The target was an archaeal THUMP domain-containing protein, with the sequence: MIKVFYFKNRNELKNFLESLKNKFLKGEGEFIYRISGNKLLLFYNGEIEGGNIAYVINKIEEIPELLKDYEFKSFAVRSKRNNSMEDNRIVGKMIKEKMGKIVDLENPDIKVILDDIDGLTIFFIK

The starting antibody Fv, numbered sequentially along VH and VL, was: VH: EVQLVESGGGLVKPGGSLRLSCAASGFTFSVVNMSWVRQTPEKRLEWVATIFDDGDDDYFPDSVQGRFTISRDNAKNSLYLQMNSLRAEDTAVYYCARPPGEYDGGYGFSWGQGTTVTVSS VL: DIVMTQTPLSLSVTPGQPASISCKSSQSLLSSYGYLFLNWYLQKPGQSPQLLIYLGSNRASGVPDRFSGSGSGTDFTLKISRVEAEDVGVYYCLQSWTHLYTFGGGTKVEIK

Computed backbone of the complex, before any changes:
């Protein structure tokens, strides 16, 4: 399982990591993580509350296949990467054309969000 | 019609603080990123902050990193810039702005009228 | 940071004559998908900047066809085929390649 977390400051991130370490001290699961600024990418087994389930990808062309099992009619793409305008156009076109979904910027069923965290490209949905 | 109205500018001494506000209307504020851009007395344009539509991410240039914070209240259609440890070089007209975006029909910054910040002894 | 170098600093143009403004970036603004992440703005006296050209060469809505943008990766040009009195102001290029936006230093255009 992979989750992404966005924190307002480093103290919140640090406190969250401390809470995870305490939870897993009893050997009830494993986790590793990557950090970029106030962003946390968490690789884990077990139950962890909060954050968004994330997908690590090598190419943006992987996104439609990874979304195929999700039930939605409308979407918006909201990249946090450099060149976000390019991501939004290209990923938006692929989801629209390959999956037959409708673009709705104001009230989408899902938002598809891209980010780069510590050298990894991820996406998640909200 | 997109409208962005800035307020909170004024005269402040070096090391002081100011909080700028921006009231937005004429578009769905909660689905666009928002920025602050300043224009120096020498007429140079400098981007100073961006905050993402949900408020989860923000970005700053090195010149203001650690001194400025950006925030938004999507329920009030409002954008804020908290400026601390102000320096003479922060003297500028500060514009509330919509940054370039794919789905809003605008490929460039859309600007307010600006509010003037003067940092002087 | 991407450095944007804009030349000349000022132009004094006889009405009806052409004008040309150059902008150079410290790195390529051409994406692997063919987009040029460069905009041109005009700030008329007493106004906020307004978009003229986006994505290298596209005219914004309502911009006269006497304005044209061109460029390759790092070198960009704004041309005004025939300068009119209403074209007076300061012109800026902008890179939007990253979220760390940077502007050119500006070119003031005046009528002789």
């Amino acid at each position: 399982m992979i989750k992404v977390f966005y924190f307002k400051n480093r103290n919140e991130l640090k406190n969250f990591l401390e809470s995870l370490k305490n939870k897993f001290l009893k050997g009830e699961g494993e986790f590793i993580y990557r950090i970029s600024g106030n962003k946390l990418l968490l690789f884990y087994n077990g139950e962890i509350e909060g954050g968004n389930i994330a997908y690590v990808i090598n190419k943006i062309e992987e996104i439609p296949e990874l979304l195929k099992d999700y039930e939605f009619k409308s979407f918006a793409v909201r990249s946090k990467r450099n060149n976000s305008m390019e991501d939004n156009r290209i990923v938006g076109k692929m989801i629209k054309e390959k999956m037959g979904k409708i673009v709705d910027l104001e009230n989408p069923d899902i938002k598809v969000i891209l980010d780069d965290i510590d050298g990894l490209t991820i996406f998640f949905i909200k | 019609e997109v409208q962005l109205v800035e307020s909170g500018g004024g005269l402040v001494k070096p090391g002081g603080s100011l909080r700028l506000s921006c009231a937005a209307s004429g578009f769905t504020f909660s689905v666009v990123n928002m920025s602050w851009v300043r224009q120096t007395p020498e007429k140079r344009l400098e981007w100073v902050a961006t905050i993402f539509d949900d408020g989860d991410d923000d970005y700053f240039p090195d010149s203001v990193q650690g001194r400025f914070t950006i925030s938004r209240d999507n329920a009030k259609n409002s954008l804020y810039l908290q400026m601390n440890s102000l320096r003479a070089e922060d003297t500028a007209v500060y514009y509330c702005a919509r940054p370039p975006g794919e789905y809003d029909g605008g490929y460039g910054f859309s600007w307010g009228q600006g509010t003037t910040v003067t940092v002087s002894s | 940071d991407i450095v944007m170098t804009q030349t000349p600093l000022s132009l004094s143009v006889t009405p009806g004559q052409p004008a040309s403004i150059s902008c150079k970036s410290s790195q390529s603004l051409l994406s692997s998908y063919g987009y040029l992440f460069l905009n041109w703005y005009l700030q008329k006296p007493g106004q906020s900047p307004q978009l003229l050209i986006y994505l290298g060469s596209n005219r914004a809505s309502g911009v006269p066809d006497r304005f044209s943008g061109s460029g390759s990766g790092t070198d960009f040009t704004l041309k005004i085929s025939r300068v009119e009195a209403e074209d007076v102001g300061v012109y800026y290029c902008l890179q939007s390649w990253t979220h760390l936006y940077t502007f050119g230093g500006g070119t003031k255009v005046e009528i002789k």

All structures and outcomes here came from computational prediction rather than measurement, and real binding may differ.

The first trial combined VH Asp53→Gln and VH Glu102→Leu, and the variant was predicted to bind worse than the starting design. Asp53, in CDR-H2, had formed salt bridges with target Arg78 and Lys111, while Glu102, in CDR-H3, had grazed target Arg89. The variant could not be placed reliably, so its contacts were unknown, but removing two acids beside basic residues plausibly cost electrostatic attraction.

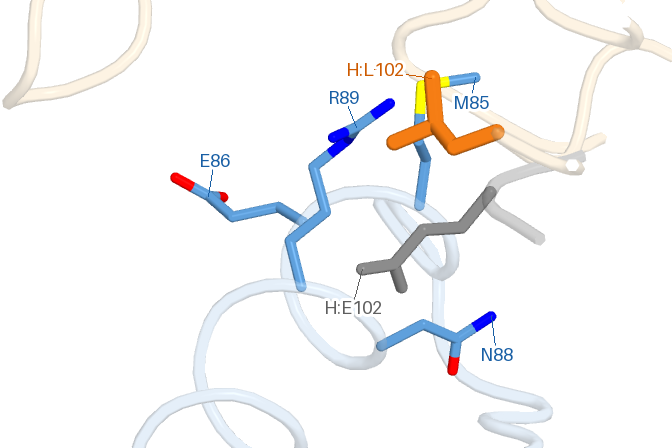
VH Glu102→Leu, overlaid on the earlier pose near target Met85, Glu86, Asn88 and Arg89, with the old side chain gray, the new one orange and the target blue. Each close-up shows one of several predicted models, with close polar atoms joined by dashes; some don't hold up in repeat predictions, and the text doesn't count them.

The computed effect of VH Asp104→Val with VL Trp97→Glu was detrimental. Asp104 had only brushed target Leu105, whereas Trp97, in CDR-L3, had rested against target Asn83 and shared a backbone hydrogen bond with it. Again no dependable pose emerged, leaving the cause open.

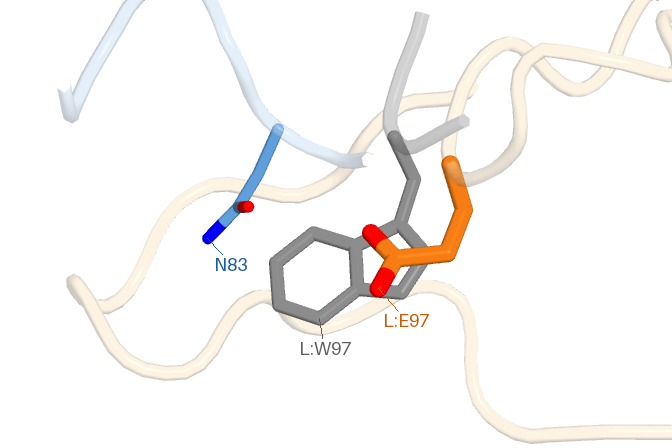
VL Trp97→Glu beside target Asn83.

Given VH Asp56→Gly and VH Tyr103→Trp, the binder was expected to bind less strongly. Asp56 had paired with target Lys126, and Tyr103 had lain against target Asn88, Val103 and Leu105. Glycine cannot form a salt bridge and tryptophan needs more room, but the modelled complex was too uncertain to implicate either.

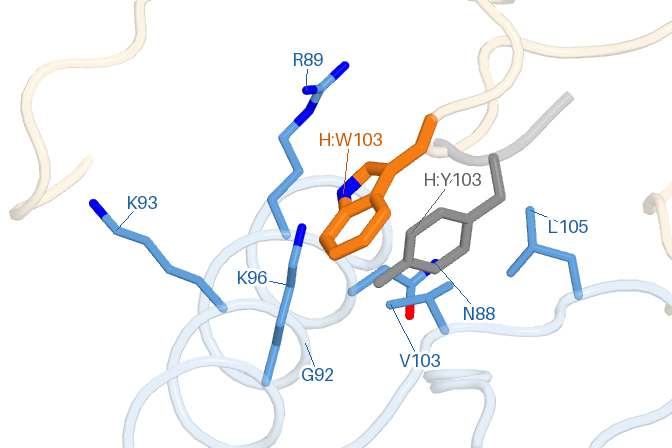
VH Tyr103→Trp among target Asn88, Arg89, Val103 and Leu105.

With VH Tyr103→His and VL Phe37→Tyr, the predicted grip on the target was far better. The smaller His103 kept target Asn88 and Leu105 but let go of Val103. In CDR-L1, Tyr37 preserved the phenylalanine's packing on the target helix at Met85 and Glu86, and added hydrogen bonds to Glu86 and Arg89. A hydroxyl suits such charged neighbors, though this trial could not separate the two substitutions. Despite losing the VL Trp97 backbone bond and some VH Tyr107 packing, the variant became the running best.

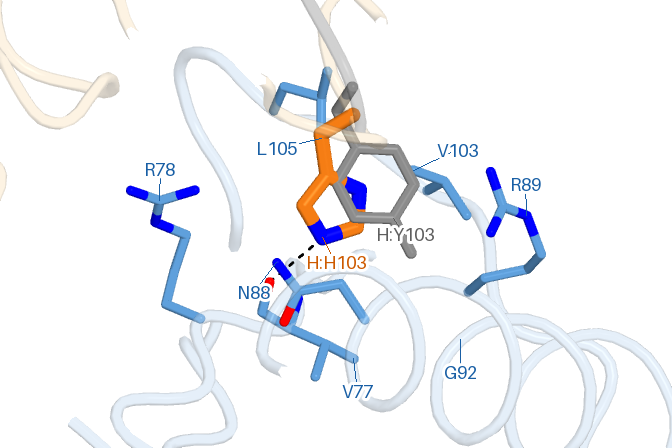
VH Tyr103→His near target Arg78, Asn88, Val103 and Leu105.

For VH Glu102→Ser with VL Tyr33→Asn, the prediction was a large loss of affinity. Tyr33 had spanned target Ile60, Glu86 and Ile90 while hydrogen-bonding to Glu61; the shorter asparagine reached only Ile90. Glu102, which in the running best lay against target Asn88 and Arg89, became a serine that merely skimmed Leu105. Both sites lost packing, so either could have been responsible.

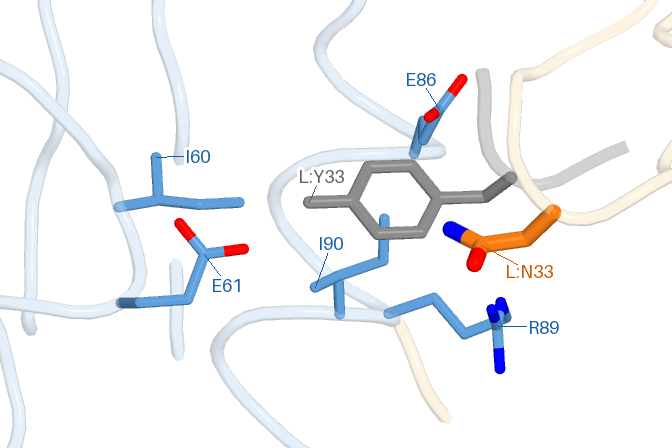
VL Tyr33→Asn with target Ile60, Glu61, Glu86 and Ile90.

The VL Trp97→Phe variant was predicted to bind about as well as the running best, and was not kept. Packing against target Asn83 dwindled to light contact with Asn82 and Asn83, and VL Tyr37 lost its hydrogen bond to target Glu86. Apparently neither the larger ring nor that bond was essential here.

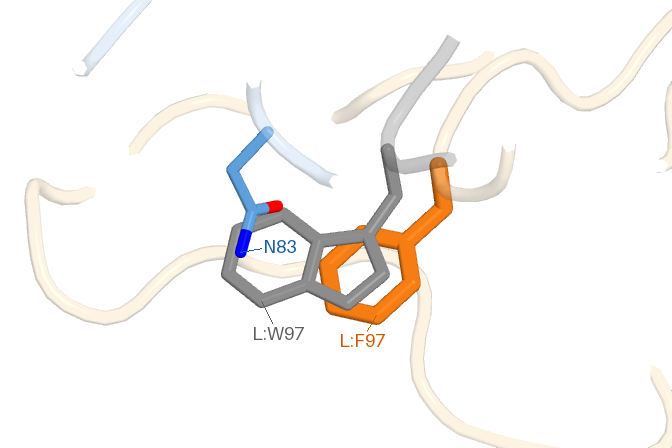
VL Trp97→Phe next to target Asn83.

The modelled effect of VH His103→Thr with VH Tyr107→Leu was unfavorable. Threonine retained target Leu105 but no longer reached Asn88, while leucine, like the tyrosine before it, made only glancing contact with target Met85 and Arg89. The lost packing may have mattered, though the rings could also have been supporting CDR-H3 itself.

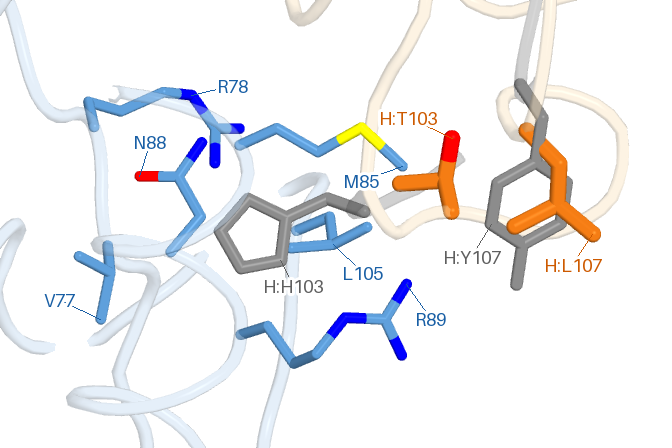
VH His103→Thr and VH Tyr107→Leu near target Met85, Asn88, Arg89 and Leu105.

Carrying VH Asp56→Tyr alone, the binder was expected to bind more strongly. The aspartate had been forming salt bridges with target Lys8 and Lys126. Tyrosine gave these up and settled against target Tyr6, Phe7 and Lys8, where a strand runs into a loop, and neighboring VH Asp57 gained packing on target Lys80. Covering this partly aromatic patch seemed to be worth more than the charge pairs, which often contribute little when exposed to water. This became the running best.

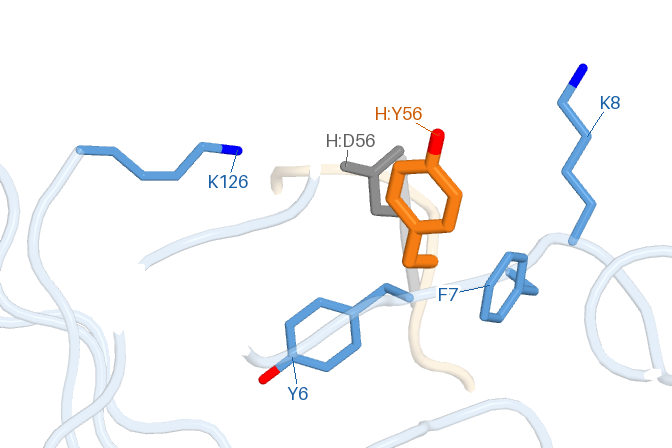
VH Asp56→Tyr with target Tyr6, Phe7, Lys8 and Lys126.

With VH Tyr56→Asp and VH Pro99→Gly, the computed grip was far worse. The restored aspartate paired with target Lys126 but abandoned the Tyr6–Lys8 patch, and VH Asp54 switched from target Lys80 to Lys126. Neither residue at VH position 99 made steady contact with the target. The reversal agreed with the preceding trial, and replacing a rigid proline with glycine may have deepened the loss by loosening CDR-H3.

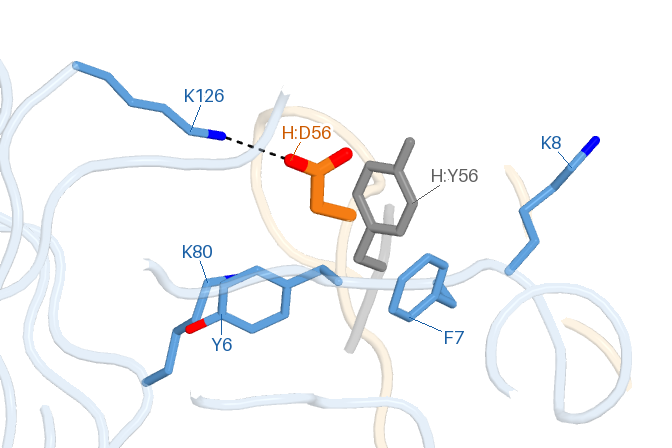
VH Tyr56→Asp with target Tyr6, Phe7, Lys8, Lys80 and Lys126.

The forecast for VH Asp53→Gln with VL Tyr35→Trp was a steep drop in affinity. Gln53 still touched target Arg78, but without the salt bridge. Trp35 kept the tyrosine's contact with target Arg89 and lost Ile90. Nearby, VL Ser31 and Tyr33 lost their hydrogen bonds to target Glu86 and Glu61, respectively, suggesting that the bulkier ring had disturbed CDR-L1. Gln53 had now appeared in two weaker variants, though never alone.

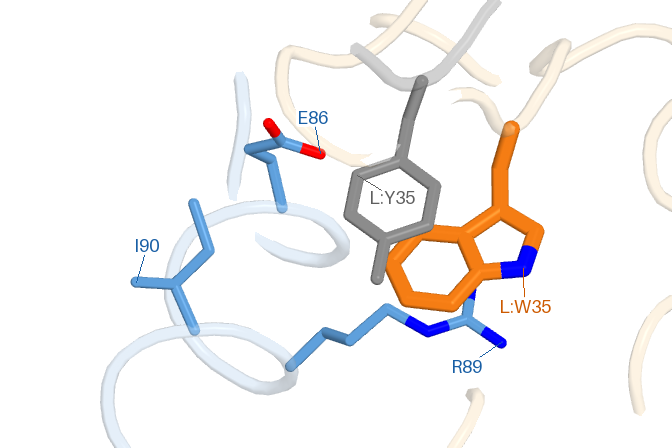
VL Tyr35→Trp beside target Glu86, Arg89 and Ile90.

The VH His103→Tyr variant was modelled as binding about the same, and was set aside. By this stage the histidine had no steady target contact. Tyrosine recovered target Asn88, Val103 and Leu105, while VH Asp57 packing and a VL His99 backbone bond to target Asn82 disappeared. Since the two rings appeared interchangeable, the earlier large gain probably owed more to VL Tyr37, although the background had changed since then.

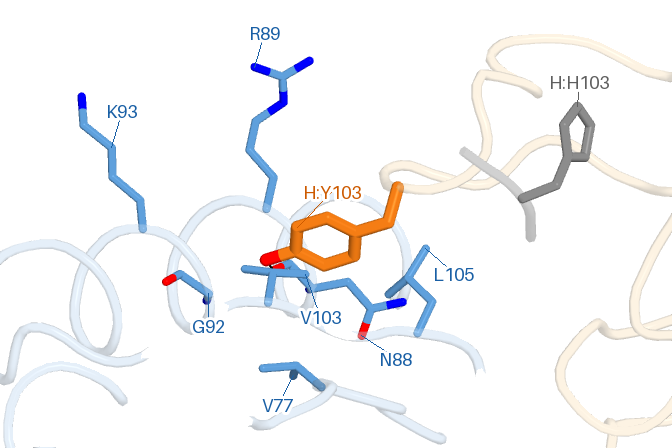
VH His103→Tyr near target Asn88, Val103 and Leu105, with the old binder overlaid on the new pose.

The predicted effect of VH Phe52→Trp with VL Trp97→Phe was favorable. Trp52 lay against target Lys80 as phenylalanine had, perhaps covering more of the lysine's aliphatic stem. Phe97 made a backbone hydrogen bond to target Asn83, where the tryptophan had been only in loose contact. Phe97 alone had been neutral in an earlier background, which pointed toward Trp52 or the combination. Both substitutions passed into the running best.

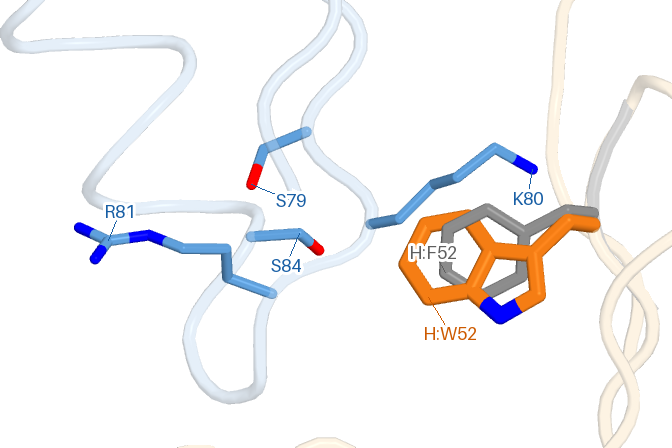
VH Phe52→Trp against target Ser79, Lys80, Arg81 and Ser84.

After VL Tyr37→Leu and VL Ser96→Leu, the binder was expected to bind much less strongly. Tyr37 had covered target Asn83, Met85 and Glu86 and hydrogen-bonded to Glu86; Leu37 kept only packing on Glu86. Leu96 reached target Met85, where serine had just brushed Asn83, but hydrogen bonds from VL Tyr33, Phe97 and His99 vanished. Losing the ring, crowding CDR-L3, or both may have unseated VL.

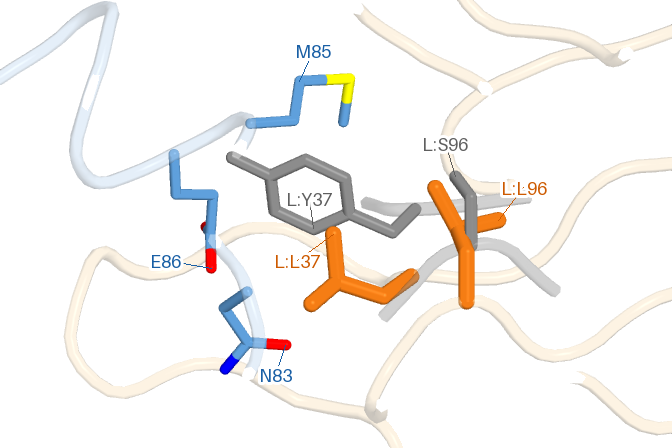
VL Tyr37→Leu and VL Ser96→Leu near target Asn83, Met85 and Glu86.

With VH Pro100→Ile and VH Asp104→Gly, the modelled grip weakened. Ile100 lost the proline's faint contact with target Met85, and Gly104 skimmed target Arg78 and Asn88 as well as Leu105, which the aspartate had grazed. These small changes explained little. Elsewhere, VH His103 gained packing, but VH Asp53 traded target Arg78 for Lys111, and VH Thr28 and VL Phe97 lost hydrogen bonds, as though a reshaped CDR-H3 had shifted the interface.

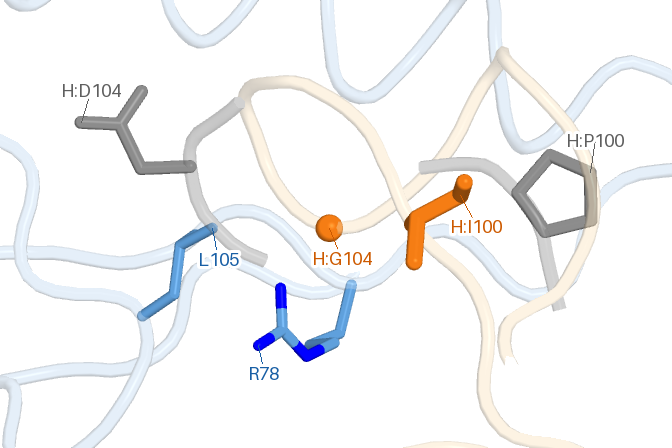
VH Asp104→Gly and VH Pro100→Ile near target Arg78 and Leu105, with the old binder overlaid on the new pose.

For VL Ser31→Glu with VL Leu55→Phe, the predicted outcome was a large loss of affinity. Ser31 had hydrogen-bonded to target Glu86; glutamate lost that bond and put a like charge against it, a likely source of repulsion. Phe55, in CDR-L2, lost the leucine's slight contact with target Met85 and Arg89. VL Tyr33 also came away from target Ile60 and Glu61, and new CDR-H2 contacts evidently did not compensate.

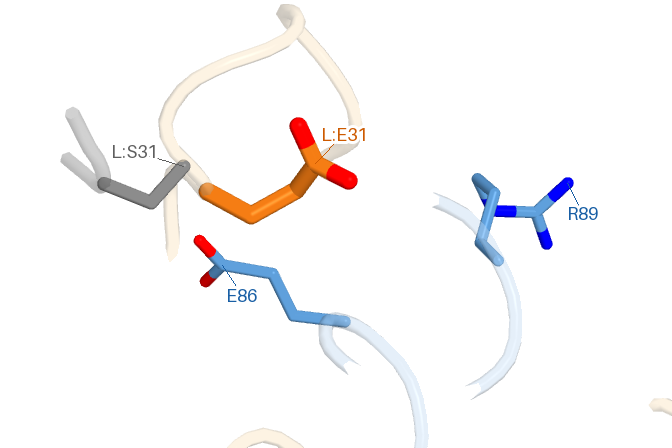
VL Ser31→Glu beside target Glu86 and Arg89.

The best design overall carried VH Phe52→Trp, Asp56→Tyr and Tyr103→His, with VL Phe37→Tyr and Trp97→Phe. It had a confidently modelled interface and was predicted to bind far better than the start. Its sequence was: VH: EVQLVESGGGLVKPGGSLRLSCAASGFTFSVVNMSWVRQTPEKRLEWVATIWDDGYDDYFPDSVQGRFTISRDNAKNSLYLQMNSLRAEDTAVYYCARPPGEHDGGYGFSWGQGTTVTVSS VL: DIVMTQTPLSLSVTPGQPASISCKSSQSLLSSYGYLYLNWYLQKPGQSPQLLIYLGSNRASGVPDRFSGSGSGTDFTLKISRVEAEDVGVYYCLQSFTHLYTFGGGTKVEIK

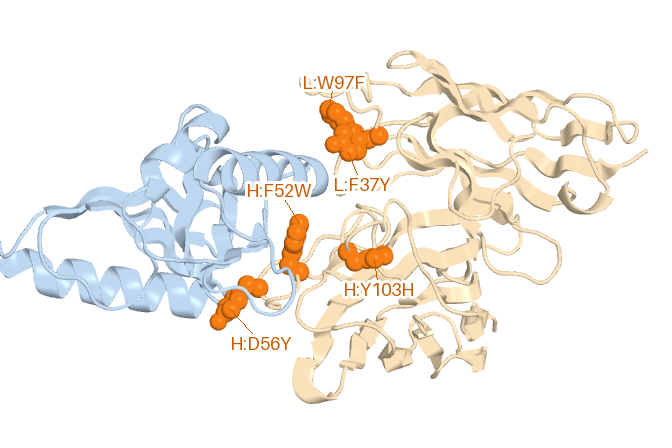
The whole final complex, with the target pale blue, the binder pale orange and side chains that differ from the start as orange spheres.

Taken together, the predictions favored a binder that held this target mainly through CDR-H2 and CDR-L1. Facing the basic target residues Arg78, Lys80 and Lys39, they favored keeping the aspartates at VH 53, 54 and 57, alongside tryptophan at VH 52 on Lys80 and tyrosine at VH 56 on the Tyr6–Lys8 patch. Against the target helices bearing Ile60, Glu61 and Met85–Ile90, they favored tyrosines at VL 33, 35 and 37, and a small hydrogen-bond donor at VL 31. CDR-L3 held target Asn82 and Asn83 largely through backbone bonds, with phenylalanine sufficient at VL 97, while VH 103 accepted histidine or tyrosine.

The changes to avoid, with the caveat that they were tested in pairs, were placing an acid beside target Glu86, neutralizing VH Asp53, shrinking or enlarging the CDR-L1 tyrosines, and replacing the CDR-H3 prolines.